Edits to a nanobody against riboflavin kinase

The target is a fungal riboflavin kinase, with this sequence: MTSRPSVVGPDAGPEAPYPLHMEGKVISGFGRGSKELGIPTANLPVDEAMTPWISDMASGVYFGYASLALPSEHPDAPSSASSNAAPQSGTEDALLSAEAPANPPFHIFPMVMSIGYNPFYKNEVRSAEVHVLHKFTADFYDVPMRLLILGFIREEKDYKSLEALIEDINFDCEVAKNSLAREAWAPEKGRVISGKDVGGHLDAQWLVRDA

Our starting binder is a nanobody, with this sequence: AVQLQASGGGFVQPGGSLRLSCAASGFTVDDYDMGWFRQAPGKEREFVSAISEGSGSTHYADSVKGRFTISRDNSKNTVYLQMNSLRAEDTATYYCARRIGLIGVSPYSSARVAVWGQGTQVTVSS

Folding the sequences together gives this model.
């Protein structure tokens, strides 16, 4: 295959125009489409009025982080505590305490994504297709998602075979993982990435901010 | 076993109509982007139409827009292509396809096809 770099962007961190911010609601989670290939994707609706920068971006593969406000009952959300242990004695107070915050917690994951065109609008409307680098154990619906886009991996291509396409996607995922492992590309201490505190210097506050 | 069975092709006069059917087994058509491609003799296989998973949003190649309609009947697990105002240039073998949402590839690429049906021949001639 082509001899592409296995790491992109400067070691000192993302450069302009990055980071780029995008958010929306995932209507159907990562349980469809290419799940059988190990690369499930979700379409993030694009509001070009809220993301005007997207019209200037090359069609291709980008990388960074995604955050998801998973419901507390979702198995990939932290601390789906059993309600049987102490639910009756403090259930109403615990529920009021849990429901008092204005936002659900956002969980951060590495991701690769495409910026392209929506085929239903003749290359006039941009699209965003996201592959989160985390294997979800259950589907989710109507979940807020935020993207912190940090770099560009490659332009989109036309491929002769599905095998050739999957090979490039798998390498794109490796480039993203390698690139994000650098200290200036990993979130600051106290942020949890795929359930793990990695301790870097990247400001990831936007991904977990109060909405 | 995942299979797509395309049918409904035939001989038709210019200006005529045909309806192609694609019966799926081994999966639910509503869970996948589904589409039609065609290949004329000596030419590469080209995109004709697609219908998206769930919402049912449709898309058409410019050469067929306004003349062809893709649709889906989830109760019969079948995708249809209604072809009206047929022209000699529409003569081809038509293939039903299950597509996959993937990153990094042109939205119209045949590389997005995980499963091909066998073809059904459409011949438009006086």
């Amino acid at each position: 295959m082509t001899s592409r770099p296995s790491v992109v962007g400067p070691d000192a961190g993302p450069e302009a125009p990055y980071p780029l911010h995008m958010e929306g609601k995932v209507i159907s989670g990562f349980g469809r489409g290419s799940k059988e290939l190990g690369i499930p994707t979700a379409n993030l609706p694009v509001d070009e009025a809220m993301t005007p920068w997207i019209s200037d971006m090359a069609s291709g593969v980008y990388f960074g982080y995604a955050s998801l406000a998973l419901p507390s009952e979702h198995p990939d959300a932290p601390s789906s505590a059993s309600s049987n242990a102490a639910p009756q004695s403090g259930t109403e107070d615990a529920l009021l305490s849990a429901e008092a915050p204005a936002n659900p917690p956002f969980h951060i994951f590495p991701m690769v994504m495409s910026i392209g065109y929506n085929p239903f609008y003749k290359n006039e409307v941009r699209s965003a297709e996201v592959h989160v680098l985390h294997k979800f154990t259950a589907d989710f619906y109507d979940v807020p998602m935020r993207l912190l886009i940090l770099g560009f991996i490659r332009e989109e291509k036309d491929y002769k075979s599905l095998e050739a396409l999957i090979e490039d996607i798998n390498f794109d995922c490796e480039v993203a993982k390698n690139s994000l492992a650098r200290e200036a590309w990993a979130p600051e201490k106290g942020r949890v990435i795929s359930g793990k505190d990695v301790g870097g210097h990247l400001d990831a506050q936007w991904l977990v901010r109060d909405a | 076993a995942v299979q797509l069975q395309a049918s409904g092709g035939g001989f038709v006069q210019p200006g005529g109509s045909l309806r192609l059917s694609c019966a799926a087994s081994g999966f639910t058509v509503d869970d996948y982007d589904m589409g039609w491609f065609r290949q004329a003799p000596g030419k590469e296989r080209e995109f004709v139409s697609a219908i998206s998973e769930g919402s049912g949003s449709t898309h058409y190649a410019d050469s067929v827009k306004g003349r062809f309609t893709i649709s889906r009947d989830n109760s019969k697990n079948t995708v249809y292509l209604q072809m009206n105002s047929l022209r000699a240039e529409d003569t081809a073998t038509y293939y039903c396809a299950r597509r996959i949402g993937l990153i990094g590839v042109s939205p119209y690429s045949s590389a997005r096809v995980a499963v091909w049906g066998q073809g059904t021949q459409v011949t438009v001639s006086s």

We number residues sequentially along each chain. Every structure and binding change here comes from a prediction model, not from laboratory measurement.

At the site, the nanobody's CDR3 loop meets hydrophobic target residues, including Leu37, Val112, Leu165 and Ile169, and runs along the target loop holding Lys157, Asp158 and Tyr159. CDR2 sits beside the target's Pro119 and Phe120. Each step is made from, and compared with, the best design so far, which we call the parent sequence.

We begin in CDR3 with Ser106→Pro, which is predicted to improve binding. The serine shares a backbone hydrogen bond with the target's Lys157, whereas the proline rests against both Lys157 and Glu156. Proline restricts the backbone, so it may hold the loop in a suitable shape. Elsewhere, the binder's Arg112 gains a salt bridge to the target's Glu129. We carry Pro106 forward.

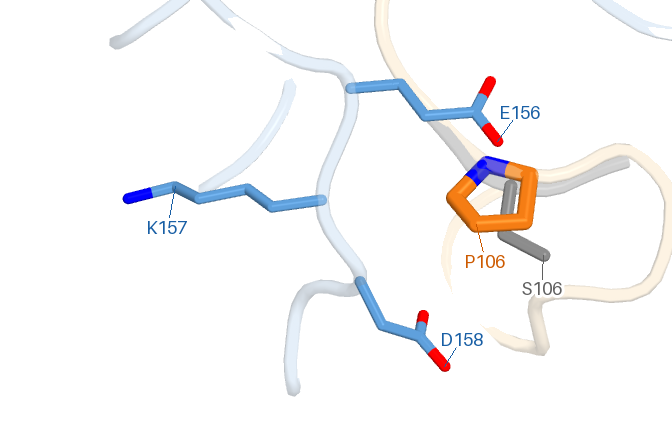
Ser106→Pro beside target Glu156, Lys157 and Asp158, with the old side chain gray, the new one orange and target residues blue. Only one of the repeated predictions is pictured each time, with dashes for its possible hydrogen bonds; the text counts only contacts that most of the models share.

Next comes Arg98→Pro + Gly104→Val, both in CDR3, and predicted binding is greatly reduced. In the parent sequence, Arg98 forms a salt bridge with the target's Glu36, and the Gly104 backbone hydrogen-bonds to its Ser114, Arg154 and Lys157. The variant cannot be placed reliably. Losing the charge or crowding that backbone could each be responsible.

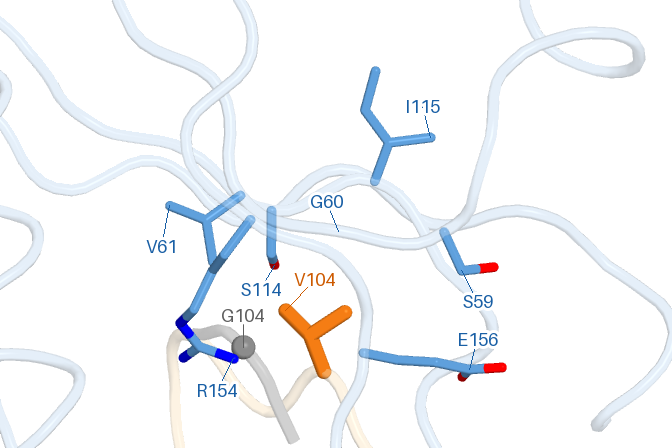
Gly104→Val among target Val61, Ser114, Arg154 and Glu156.

Ser109→Tyr, further along CDR3, gives a much poorer predicted binder. The serine's hydrogen bond to the target's Asp158 disappears, the ring lies against target Tyr159, Leu162 and Leu165, and the nanobody shifts. The added hydrophobic contact apparently cannot replace a small, well-placed hydroxyl.

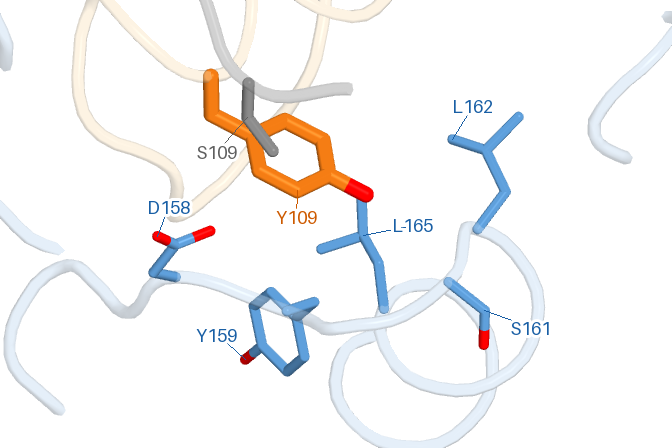
Ser109→Tyr with target Asp158, Tyr159, Leu162 and Leu165.

Gly104→Phe is predicted to impair binding severely. The ring reaches the target's Val61, Val112, Met113, Ser114 and Ile169, but the glycine's backbone hydrogen bonds are gone. Having no side chain probably lets this part of the loop approach closely enough to make them.

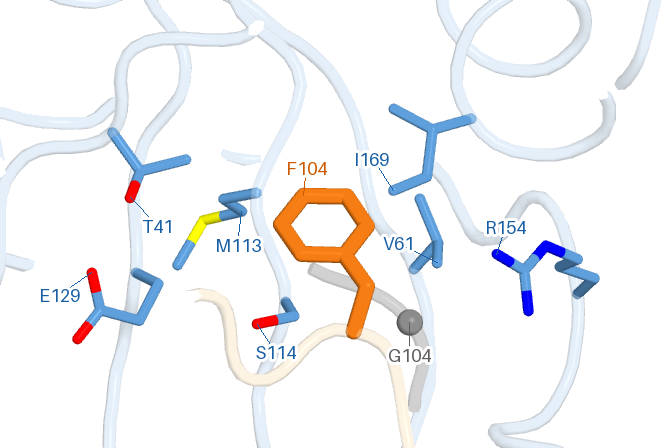
Gly104→Phe among target Val61, Met113, Ser114 and Ile169.

With the CDR3 pair Ile100→Phe + Ala114→Met, predicted binding is reduced. Phenylalanine meets the same target residues as isoleucine: Gly33, Leu37 and Leu162. Alanine only grazes Leu162, while methionine reaches Gly33. Meanwhile, the binder's Tyr32 loses its hydrogen bond to target Glu36, and the binder's Asp33 comes near the like-charged target Glu129. The extra bulk may disturb neighbouring contacts, though we cannot separate the edits.

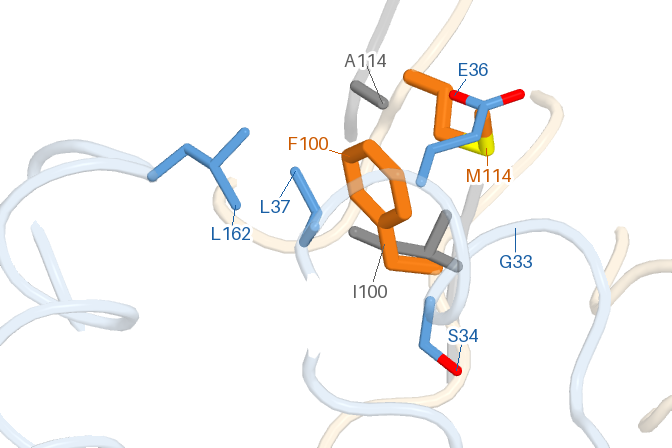
Ile100→Phe + Ala114→Met near target Gly33, Glu36, Leu37 and Leu162.

Leu102→Tyr, also in CDR3, leaves predicted binding essentially unchanged. Leucine touches the target's hydrophobic Ile39, Leu165 and Ile169. Tyrosine instead lies against its Ser114 and Glu129 and hydrogen-bonds to its Ser127. The trade looks roughly even, and the parent sequence keeps leucine.

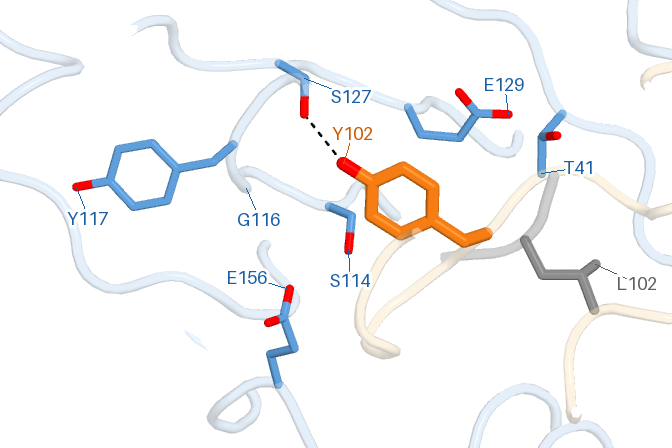
Leu102→Tyr with target Ser114, Ser127 and Glu129.

Now take Ser109→Leu, which sharply reduces predicted binding. We have no trustworthy structure for this complex, but leucine has no hydroxyl to offer the target's Asp158, and that loss is a plausible cause.

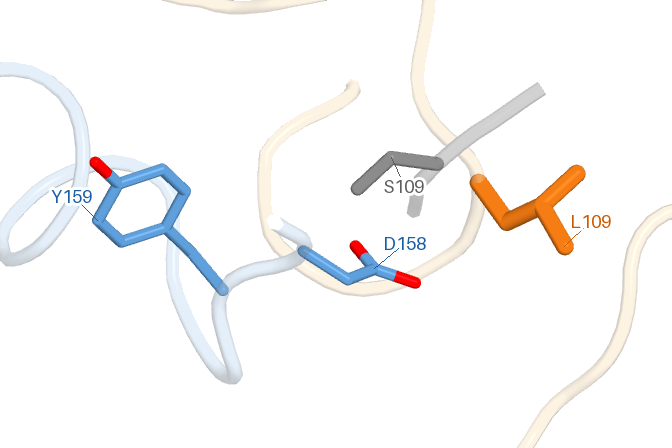
Ser109→Leu, laid onto the parent sequence's pose, beside target Asp158 and Tyr159.

Gly104→Ala + Tyr108→Ser makes a far poorer predicted binder. Alanine keeps the backbone bond to the target's Lys157 but loses those to Ser114 and Arg154. In the same CDR3 loop, Tyr108 touches the target's Pro119 and hydrogen-bonds to its backbone, while serine finds no lasting partner. The nanobody also shifts. Even a methyl group may be too much at 104, although the accompanying edit leaves that uncertain.

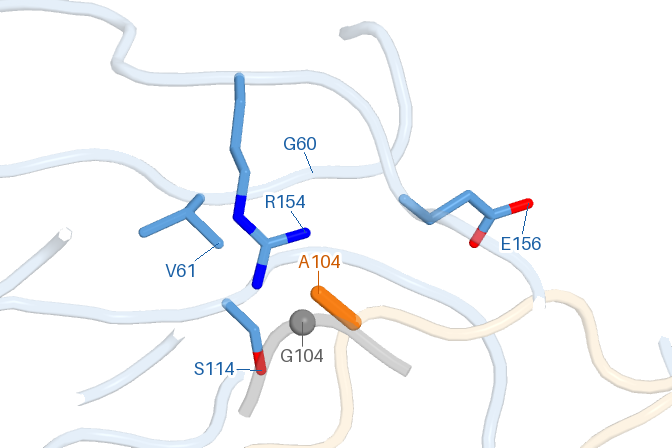
Gly104→Ala among target Val61, Ser114, Arg154 and Glu156.

The next step, Tyr32→Leu + Gly104→His, is predicted to impair binding greatly. Tyr32, in CDR1, lies along the target's Arg32, Gly33 and Glu36 and hydrogen-bonds to that glutamate. Leucine's side chain cannot make this bond, and histidine adds bulk where glycine has none. Without a dependable model of the complex, both remain possible explanations.

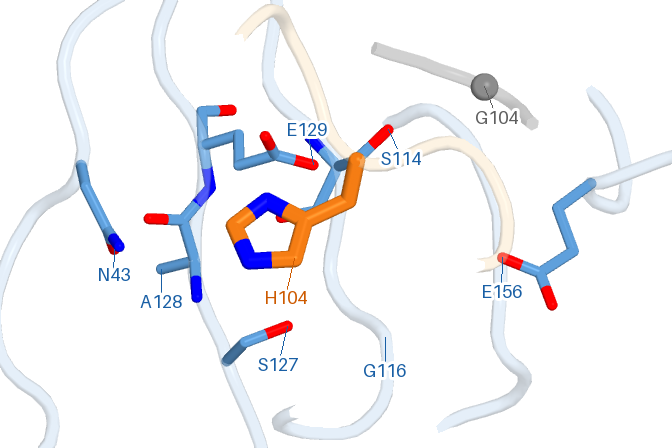
Gly104→His, laid onto the parent sequence's pose, near target Ser114, Ser127 and Glu129.

Ile103→Leu, in CDR3, yields a poorer predicted binder. Both side chains contact the target's Val112, Met113, Glu129 and Ile169, but leucine exchanges Ser114 for Thr41, and the binder's Tyr32 and Ile100 lose some contact too. Since these residues are isomers, the preference probably reflects where the side chain branches.

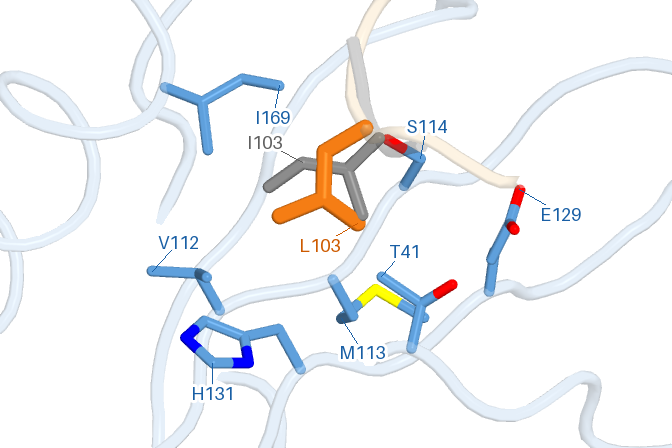
Ile103→Leu among target Thr41, Val112, Met113, Ser114 and Ile169.

With Ser109→Met, predicted binding falls steeply. The model settles on no reliable arrangement, so we cannot inspect new contacts. Methionine is flexible, but it is longer than serine and cannot donate a side-chain hydrogen bond to the target's Asp158, which may account for the result.

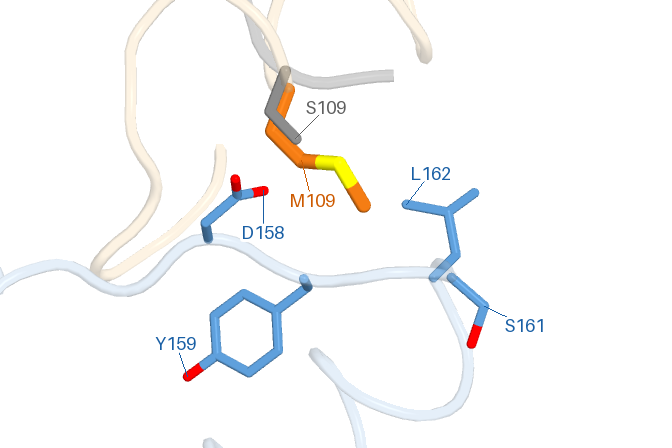
Ser109→Met near target Asp158, Tyr159, Ser161 and Leu162.

Tyr108→Gln gives a much better predicted binder. The tyrosine's contact and hydrogen bond with the target's Pro119 both go, and glutamine makes no consistent contact in their place. The contacts therefore do not explain the gain. Gln108 joins Pro106 in the parent sequence.

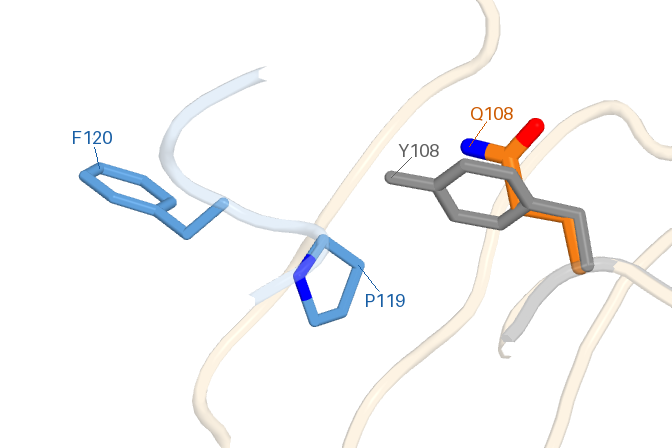
Tyr108→Gln beside target Pro119 and Phe120.

Gly104→His, now on its own, is predicted to impair binding severely. Again the complex cannot be modelled with confidence, but we learn that histidine is damaging even with Tyr32 intact. As with phenylalanine, a side chain here probably obstructs the backbone's approach to the target.

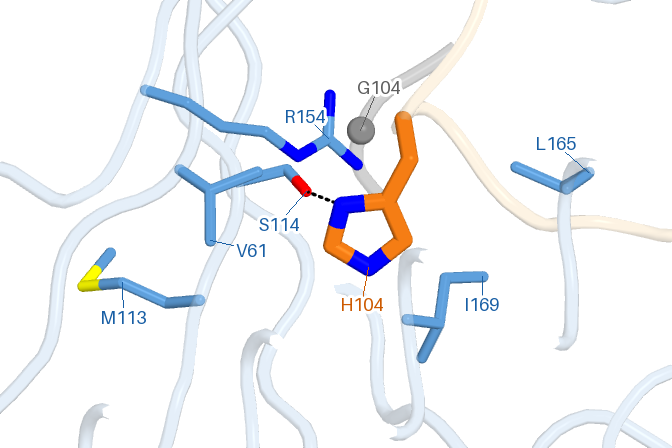
Gly104→His among target Val61, Met113, Ser114 and Arg154.

With Ser55→Arg + Pro107→Tyr, predicted binding is improved. In CDR2, Ser55 has no stable partner, whereas the longer arginine reaches the target's Ile27. In CDR3, proline touches the target's Pro119, while tyrosine covers Asn118 as well. The binder's His59 gains a hydrogen bond to the Pro119 backbone, and its Gln108 now touches that proline too. Broader coverage may explain the gain, but neither edit can take the credit alone. We carry both forward.

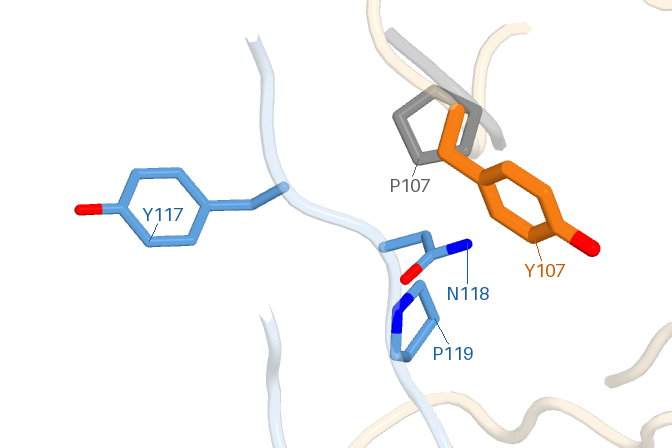
Pro107→Tyr beside target Tyr117, Asn118 and Pro119.

Ser109→Arg produces a much poorer predicted binder. Arginine replaces the hydrogen bond to the target's Asp158 with a salt bridge, which sounds attractive. However, the binder's Pro106 loses contact with target Lys157, and its Tyr107 with target Asn118. Accommodating the long side chain may displace the loop, so complementary charge seems insufficient here.

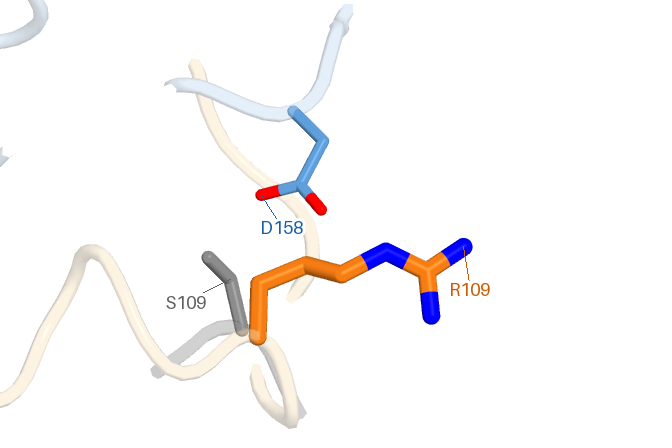
Ser109→Arg beside target Asp158.

The best design overall carries Ser55→Arg + Ser106→Pro + Pro107→Tyr + Tyr108→Gln. It is a far better predicted binder than the start, and its interface is modelled with confidence. Here is its sequence: AVQLQASGGGFVQPGGSLRLSCAASGFTVDDYDMGWFRQAPGKEREFVSAISEGRGSTHYADSVKGRFTISRDNSKNTVYLQMNSLRAEDTATYYCARRIGLIGVPYQSSARVAVWGQGTQVTVSS

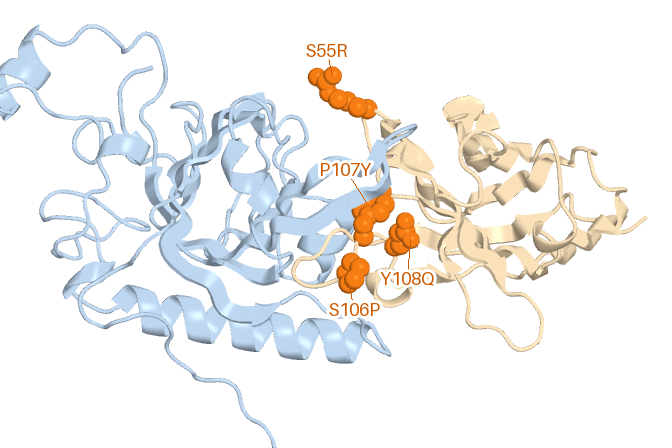
The whole final complex, with the target pale blue, the binder pale orange and the side chains that differ from the start as orange spheres.

So what does this target want from a binder? The predictions favor a CDR3 that combines hydrophobic side chains with a closely fitting backbone. The binder's Ile100, Leu102, Ile103 and Val105 cover the surface around the target's Leu37, Val112, Leu165 and Ile169. Isoleucine is preferred to leucine at 103, while 102 accepts leucine or tyrosine. Enlarging 100 and 114 together is unfavorable.

The clearest predicted preferences are for small residues. Keep glycine at 104, where the backbone bonds to the target's Arg154 and Lys157, and serine at 109, facing its Asp158. Avoid larger side chains at either position, even when they offer more hydrophobic contact or a salt bridge.

Around that core, the predictions favor proline at 106, glutamine over tyrosine at 108, and arginine at 55 together with tyrosine at 107. They also retain a polar rim, in which the binder's Asp31, Tyr32, His59 and Arg112 pair respectively with the target's Arg32, Glu36, Pro119 backbone and Glu129.